# Designing a minibinder for CtsR

The target is the transcriptional repressor CtsR from Bacillota.

Target sequence: MAGLTSDIEKFLKALLEDTQDGFVEIGRNDLATRFECSPSQINYVLSTRFTPYNGYLIESKRGGNGFIRIITIVEDEDDYIKYIIKNLDKELTEERAKSFFTELFNKGYMDENELGIAVYAILDKSLMNVEKNKRNLVRHDIVKNILLSFLIRS

Starting binder: DIEELARRFLRGLRALLRVMRRNRWSDEESVSAVDALFDQFMEIFRAGGYESPEEAARAILANRDFGRSFRRFAASPPDPPEGSAMGRMVALAR

A model of the two together, with the target as the first chain:
Amino acid sequence: MAGLTSDIEKFLKALLEDTQDGFVEIGRNDLATRFECSPSQINYVLSTRFTPYNGYLIESKRGGNGFIRIITIVEDEDDYIKYIIKNLDKELTEERAKSFFTELFNKGYMDENELGIAVYAILDKSLMNVEKNKRNLVRHDIVKNILLSFLIRS
Amino acid sequence: DIEELARRFLRGLRALLRVMRRNRWSDEESVSAVDALFDQFMEIFRAGGYESPEEAARAILANRDFGRSFRRFAASPPDPPEGSAMGRMVALAR
């Protein structure tokens, strides 16, 4: 039991760590066959090791025969934002700032509305009253404060 | 500790929303996943000493930070399925 439970847990966590999607889909029967165990033993691992308290969500697909979706819901948003702020270049071009926000959007940290607002706020067009040689410094400050606003959301 | 559970629930909801956006899940997939999250957290709260899902939901909604954040979420949600845990909790928040 203990060795089997740990082996199943390790396998599922490795699948989740290898994906960029934040979730995996797998058949309960496939797991039982792979580990030569009963469905009850699979359900035990899922219910004890993959809980929302532990940072996971299990979704059973209706109309399917034992197919499950395991979703990683661990909190990493504040750590990622803090890392970005710490490593943000002191001067940001328009192009680099756009690319940065687009990456956040693609990773799910921003929705489409937030992306649009953030990009328009840092365009050269928005900084026309700033001397050209200071625009990249001002742009850095704007990006940093947008990122800080994400940290104060709860 | 109800306050720690409430914080974990809120953070879990935000993380789930991020997964949904990243993968561009349909409204139906998104509602299904959010409802599953609510069901599973409600079970954890019941294990913490509440007699019913409704009692557990009221307790967590009374937490200031969760209540505020959830009401903001509920102001602009996909339509929850009728009778779902998500739908019941949205109704209690209003």
């Amino acid at each position: 039991m203990a060795g089997l439970t740990s082996d199943i847990e390790k396998f599922l966590k490795a699948l989740l760590e290898d994906t960029q999607d934040g979730f995996v889909e797998i058949g309960r029967n496939d797991l039982a066959t792979r580990f030569e165990c009963s469905p009850s033993q699979i359900n035990y691992v899922l219910s004890t090791r993959f809980t929302p308290y532990n940072g996971y969500l299990i979704e059973s697909k209706r109309g399917g025969n034992g197919f499950i979706r395991i979703i990683t819901i661990v909190e990493d948003e504040d750590d990622y934002i803090k890392y970005i702020i710490k490593n943000l270049d002191k001067e940001l071009t328009e192009e680099r700032a756009k690319s940065f926000f687009t990456e956040l959007f693609n990773k799910g940290y921003m929705d489409e509305n937030e992306l649009g607002i953030a990009v328009y706020a840092i365009l050269d067009k928005s900084l026309m009253n700033v001397e050209k040689n200071k625009r990249n410094l001002v742009r850095h400050d704007i990006v940093k404060n947008i990122l800080l606003s994400f940290l104060i959301r709860s | 500790d109800i306050e720690e559970l409430a914080r974990r629930f809120l953070r879990g909801l935000r993380a789930l929303l991020r997964v949904m956006r990243r993968n561009r899940w349909s409204d139906e997939e998104s509602v299904s996943a959010v409802d599953a999250l609510f069901d599973q957290f409600m079970e954890i709260f019941r294990a913490g000493g509440y007699e019913s899902p409704e009692e557990a939901a009221r307790a967590i909604l009374a937490n200031r930070d969760f209540g505020r954040s959830f009401r903001r979420f509920a102001a602009s949600p996909p339509d929850p399925p009728e009778g779902s845990a998500m739908g019941r909790m949205v109704a209690l928040a209003r």

Every structure and every effect on binding here is computed rather than measured, resting on a prediction model's judgment of the interface.

## 1. What does L5E do to the start of helix 1?

Computed binding falls far below that of the starting design, our reference until a variant beats it. The binder's Leu5 rests against the target's Tyr53, and with glutamate there the model cannot place the binder reliably. A charged carboxylate is probably a poor substitute for a nonpolar side chain beside this ring, so leucine stays.

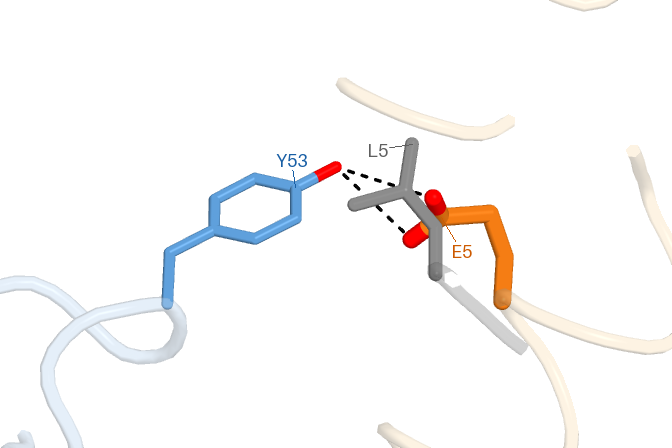
L5E beside the target's Tyr53, with the old side chain in gray, the new one in orange and target residues in blue. The close-ups each come from a single predicted structure, whose polar contacts are dashed; a bond that most other predictions lack is treated as absent in the text.

## 2. What follows when R18I trades charge for a branched hydrocarbon?

The variant comes out far behind in the prediction. Arg18, on binder helix 1, forms salt bridges with the target's Asp76 and Glu77 and lies against its Gly108 and Tyr109. Isoleucine has neither the charge nor the reach, which may be why no dependable binding arrangement emerges.

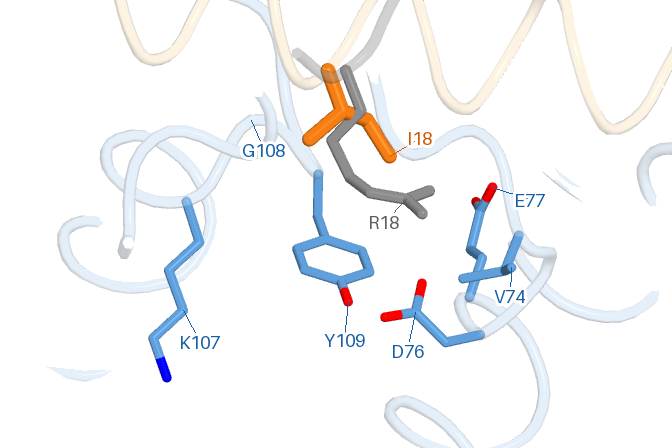
R18I, with the variant laid onto the earlier design's pose, near the target's Asp76, Glu77, Gly108 and Tyr109.

## 3. How does G12R fare, adding a side chain to helix 1?

It scores about level with the reference. The binder's Gly12 only grazes the target's Ile73, whereas arginine lies against Gly55 and Ile73 and hydrogen-bonds to the target backbone at Pro52 and Tyr53. The binder's Leu16 also reaches Ile73, while its Arg14 loses some contact with the target's Arg153. Added contacts need not raise predicted affinity, and glycine stays.

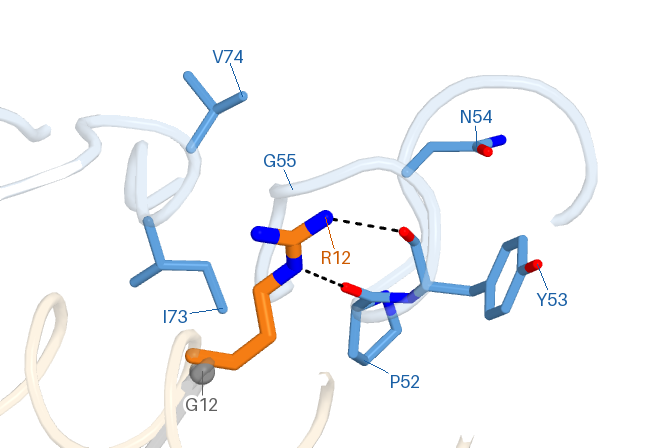
G12R near the target's Pro52, Tyr53, Gly55 and Ile73.

## 4. What does F66L do in helix 4?

Computed binding goes up, and this variant becomes the reference. Neither side chain touches the target steadily. Elsewhere, the binder's Arg14 parts from the target's Arg153, giving up a backbone hydrogen bond but also separating like charges. A smaller residue may let the binder settle differently, though the contacts do not establish the cause.

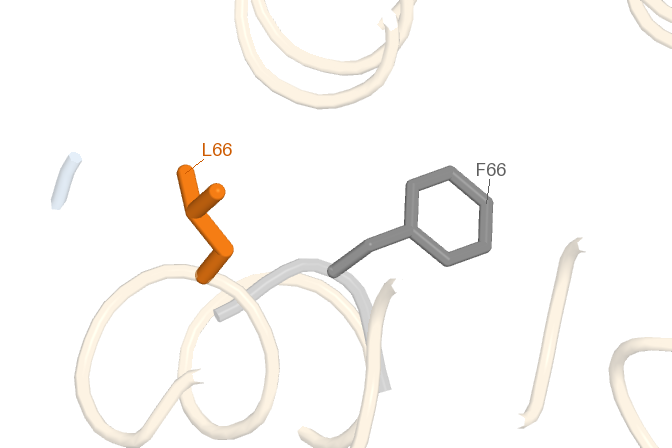
F66L, with no target residue close enough to be drawn.

## 5. What happens when R22N shortens a side chain late in helix 1?

The change is expected to reduce affinity. The binder's Arg22 hydrogen-bonds to the target backbone at Gln20 and Lys107 and leans on Asp21. Asparagine merely brushes the target's Asn106. It can donate hydrogen bonds too, but is apparently too short to reach the same partners.

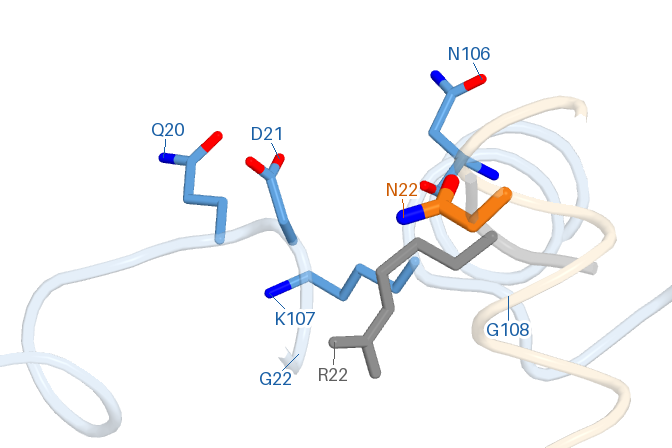
R22N near the target's Gln20, Asp21, Asn106 and Lys107.

## 6. How does the middle of helix 1 respond to L16F?

The variant scores far below the reference. The binder's Leu16 nestles against the target's Leu57 and Ile71, and with phenylalanine the placement of the binder becomes uncertain. Both residues are hydrophobic, so shape is the likely problem: a rigid ring may not fit where leucine does.

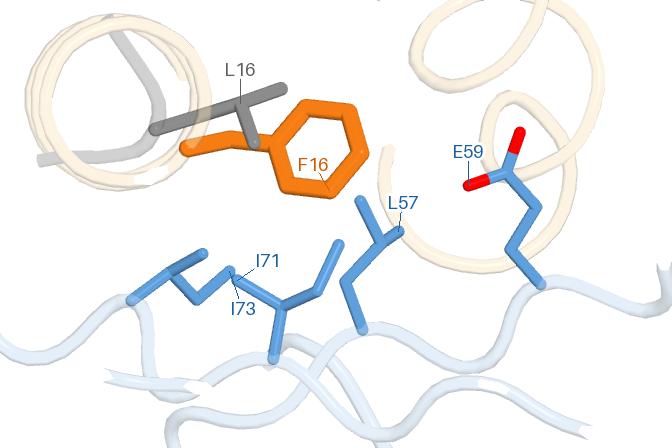
L16F, with the variant laid onto the earlier design's pose, near the target's Leu57, Glu59, Ile71 and Ile73.

## 7. What do A36S and F41W do together in helix 2?

They come out ahead in the prediction, and both enter the reference. The binder's Trp41 keeps phenylalanine's contact with the target's Pro52 and extends to Tyr53, while binder position 36 only skims the target before and after. Elsewhere, the binder's Leu5, Leu16 and Arg24 pick up contacts with the target's Tyr53, Ile73 and Phe105, respectively. The larger ring plausibly covers more surface, but this trial cannot divide the credit.

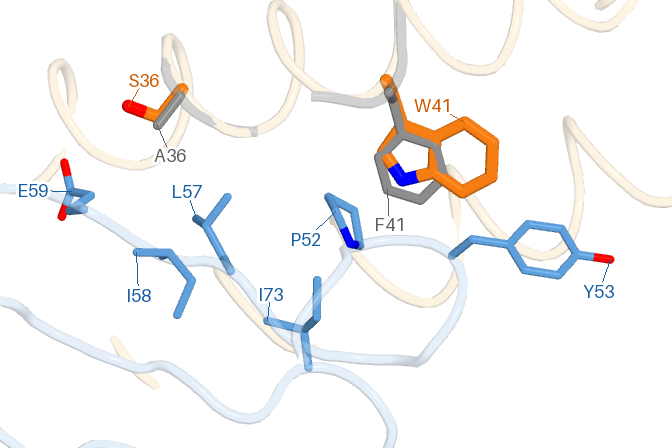
F41W and A36S near the target's Pro52, Tyr53, Leu57 and Glu59.

## 8. What comes of W25H in the loop after helix 1?

Computed binding drops sharply. The binder's Trp25 lies across the target's Phe23, Arg69 and Ile71, while histidine makes only glancing contact with Phe23 and Arg69. The smaller, more polar ring probably leaves this patch poorly covered. A new salt bridge from the binder's Arg18 to the target's Glu75 does not make up the difference.

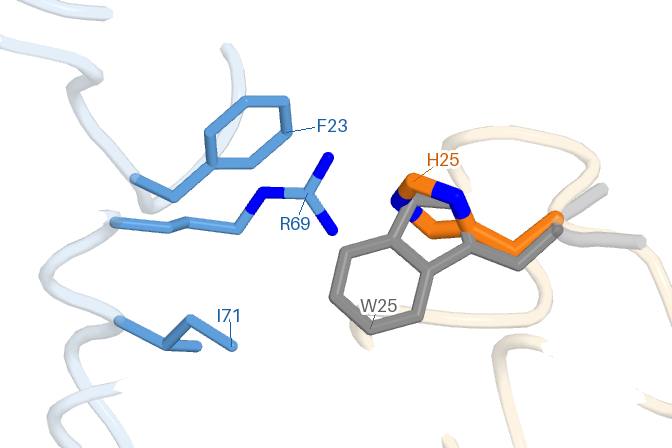
W25H beside the target's Phe23, Arg69 and Ile71.

## 9. What does reversing a charge in helix 1 with R11E do?

Predicted binding is essentially unchanged, and the reference stands. In that design the binder's Arg11 hardly meets the target's Ile73, and glutamate instead lies against the target's Glu75. Neither forms a salt bridge here, which may explain the indifference to charge.

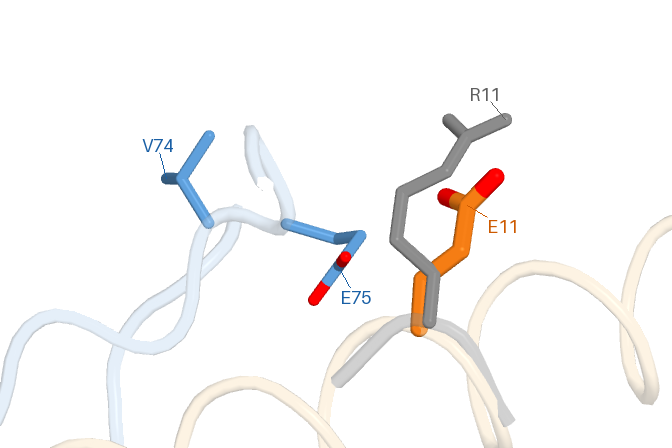
R11E near the target's Val74 and Glu75.

## 10. How does V19I fare, adding a carbon on helix 1?

It comes out even in the prediction and is not kept. Like valine, the binder's Ile19 contacts the target's Ile71, and it also reaches Gly22. The binder's Arg14 and Arg18 gain salt bridges to the target's Glu77 and Glu75, while its Leu16 and Arg24 lose the target's Ile73 and Phe105. These shifts may cancel.

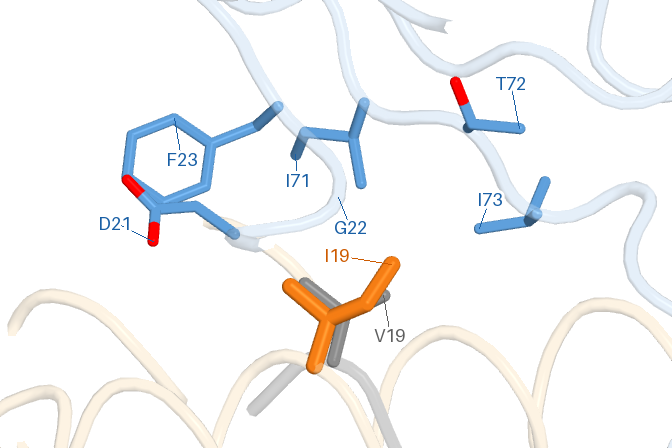
V19I near the target's Gly22, Phe23, Ile71 and Ile73.

## 11. What happens when R72E reverses a charge in helix 4?

The change is computed to be about neutral, and arginine stays. The binder's Arg72 rests against the target's Arg153 and hydrogen-bonds to its backbone, whereas glutamate finds no lasting partner. That contact near the end of the target chain seems to contribute little in this reference.

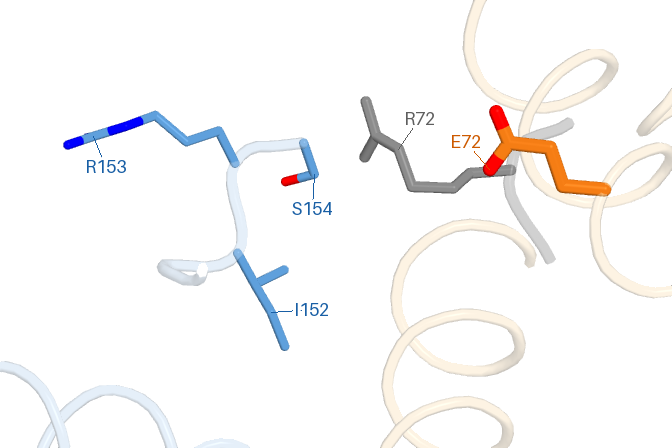
R72E near the target's Ile152, Arg153 and Ser154.

## 12. What does Q40M do, swapping an amide for a thioether in helix 2?

It is computed to be unfavorable. Both side chains touch the target's Pro52, but only the binder's Gln40 hydrogen-bonds to the target backbone at Ile58. The binder's Leu5 and Ile44 also lose the target's Tyr53, and its Arg24 loses the target's Phe105. The amide's directional bond may help hold the binder in position.

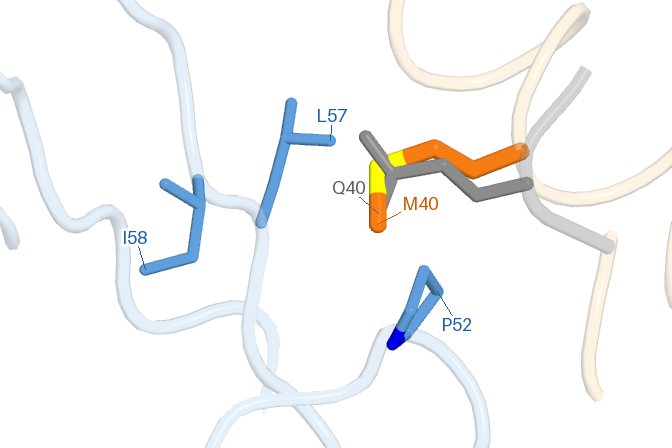
Q40M beside the target's Pro52, Leu57 and Ile58.

## 13. What follows when A15F places a ring on helix 1?

Computed binding goes down. The binder's Ala15 sits against the target's Ile73, and phenylalanine reaches further, to Val74, Glu75 and Asp78. The ring touches more of the target, but it may crowd this loop or screen its acidic groups from water without giving them a partner.

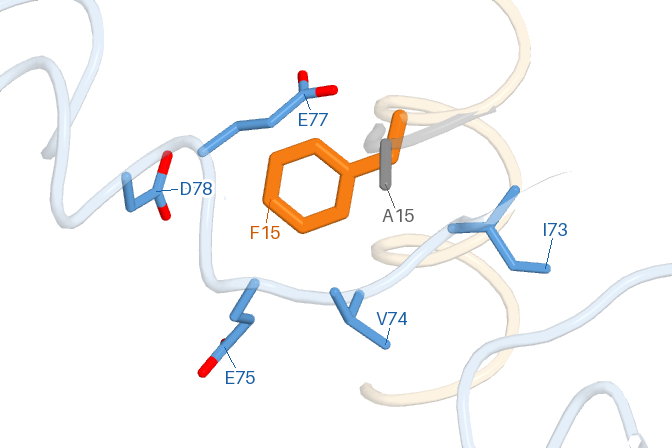
A15F near the target's Ile73, Val74, Glu75 and Asp78.

## 14. How do V31L and S36A fare as a pair in helix 2?

They score about the same as the reference, and neither is adopted. Binder position 31 makes no stable target contact with either residue, position 36 stays at the fringe of the target's Leu57 and Glu59, and the binder's Arg24 loses the target's Phe105. Restoring alanine at no evident cost hints that F41W mattered more in trial 7, although V31L prevents a clean comparison.

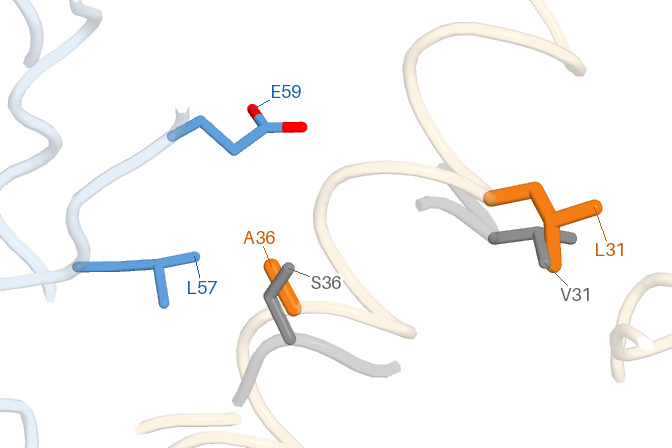
S36A and V31L, with the target's Leu57 and Glu59.

## 15. What does E4D do, shortening an acid early in helix 1?

Computed binding holds steady, so glutamate remains. The binder's Glu4 has no regular partner on the target, and aspartate only brushes the target's Tyr53. The binder's Arg8 gains a hydrogen bond to that tyrosine, apparently too little to shift the prediction.

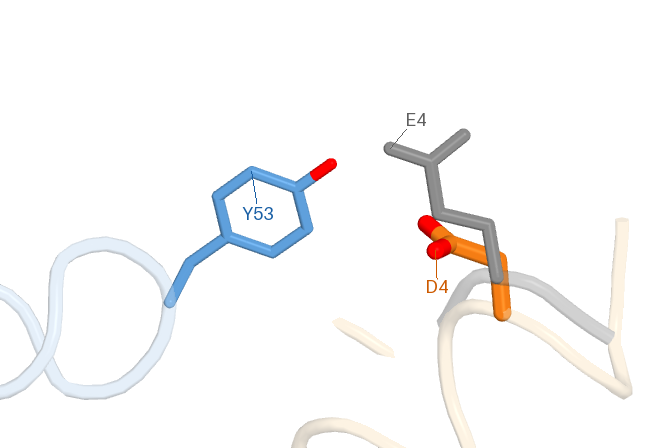
E4D near the target's Tyr53.

## 16. What happens when S69A removes a hydroxyl from helix 4?

The change is expected to enhance affinity greatly, and this variant becomes the reference. The binder's Ser69 has no persistent target contact in the preceding reference, whereas alanine settles against the target's Ile152. The binder's Leu10 joins it there, and its Arg14 gains a salt bridge to the target's Asp76 and contact with Glu77.

Alanine favors helices and presents a nonpolar face, so it may allow a small hydrophobic cluster to close. The predicted gain comes even though the binder's Arg22 loses its hydrogen bonds to the target backbone and its Leu16 leaves the target's Ile73.

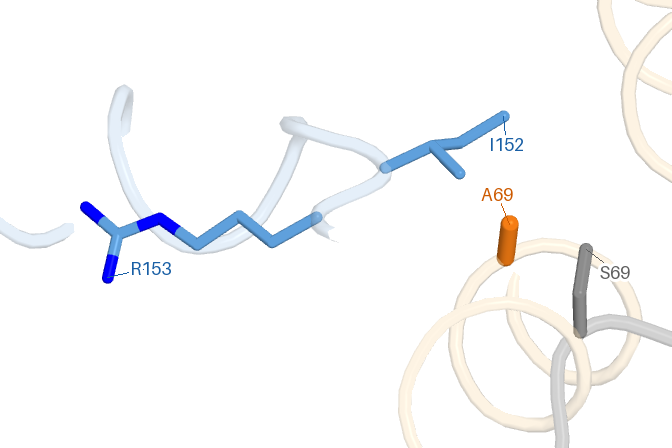
S69A beside the target's Ile152 and Arg153.

## 17. What do R8M and R14Y do together in helix 1?

The pair comes out behind in the prediction. The binder's Met8 still touches the target's Tyr53 but lacks arginine's hydrogen bonds to it. The binder's Tyr14 stays against the target's Glu77 and Ile152, giving up salt bridges to Asp76 and Asp78 and a hydrogen bond to the backbone of Phe150. The binder's Leu5 and Trp41 also lose Tyr53. The missing polar bonds are a plausible cause, but neither change is tested alone.

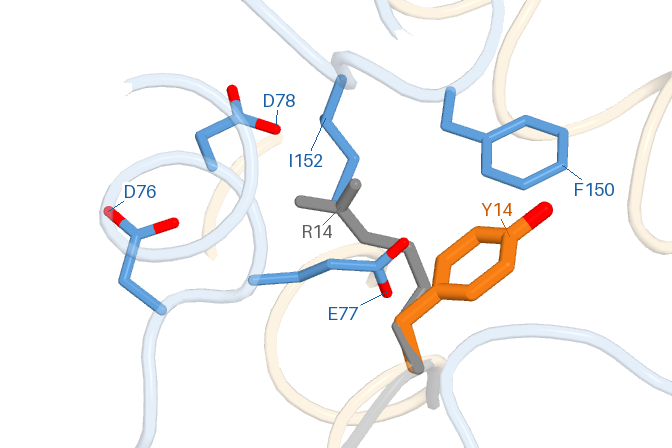
R14Y near the target's Asp76, Glu77, Asp78, Phe150 and Ile152.

## 18. How does R8F in helix 1 fare alongside M86V in helix 5?

The variant scores far below the reference. The binder's Phe8 meets the target's Tyr53 without arginine's hydrogen bonds, and binder position 86 has no consistent target contact either way. The binder's Leu5, Leu10 and Arg11 lose the target's Tyr53, Ile152 and Asp76, respectively, although its Arg22 gains the target's Asp21. Losing Arg8 may hurt here as in trial 17, but valine could also disturb the binder's own fold.

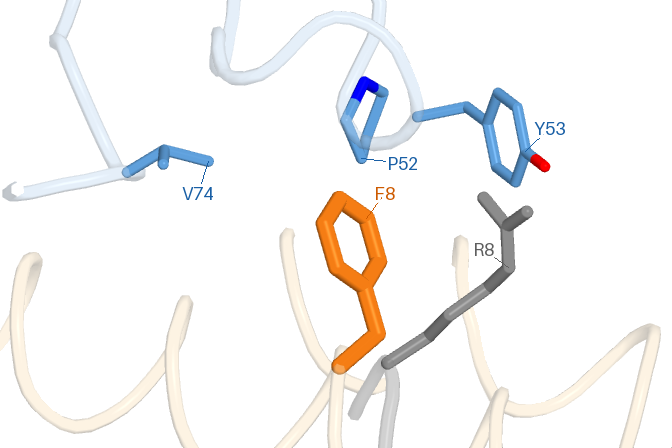
R8F, with the old binder laid onto the new pose, near the target's Pro52, Tyr53 and Val74.

## Which design leads?

The best design comes from trial 16. It carries A36S, F41W, F66L and S69A, and its computed binding is far above that of the start, with a confidently predicted interface.

Final binder: DIEELARRFLRGLRALLRVMRRNRWSDEESVSAVDSLFDQWMEIFRAGGYESPEEAARAILANRDLGRAFRRFAASPPDPPEGSAMGRMVALAR

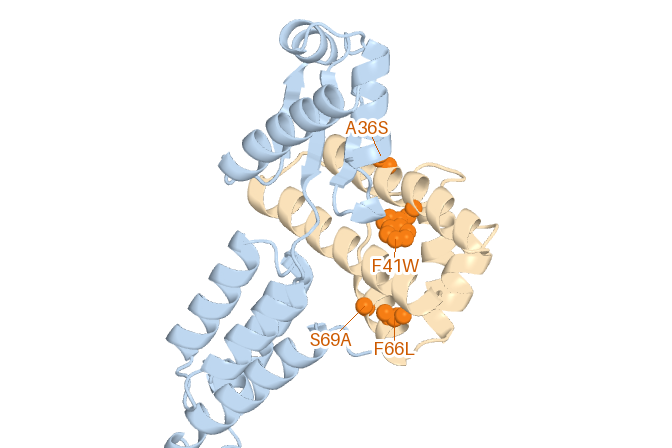
The whole final complex, with the target in pale blue, the binder in pale orange and side chains that differ from the start as orange spheres.

## What does CtsR want from a binder?

The predictions favor nonpolar side chains sized to their sites: the binder's Leu5 at the target's Tyr53, its Leu16 at Leu57 and Ile71, and its broad Trp25 across Phe23, Arg69 and Ile71. Small alanines suit binder positions 15 and 69, facing the target's Ile73 and Ile152. The binder's Trp41 is favored together with Ser36, and its Leu66 for reasons the contacts leave open.

They also favor polar side chains with enough reach: the binder's Arg18, and probably Arg14, at the target's acidic stretch from Glu75 to Asp78, its Gln40 at the backbone of Ile58, and probably its Arg8 at Tyr53. Arginine is also preferred to asparagine at binder position 22, although its hydrogen bonds are absent from the final design.

The changes tried at binder positions 4, 11, 12, 19 and 72 make little predicted difference in the designs where they are tested. The predictions argue against an acid at position 5, bulky rings at 15 or 16, a smaller ring at 25, and nonpolar replacements for the side chains at 18 and 40.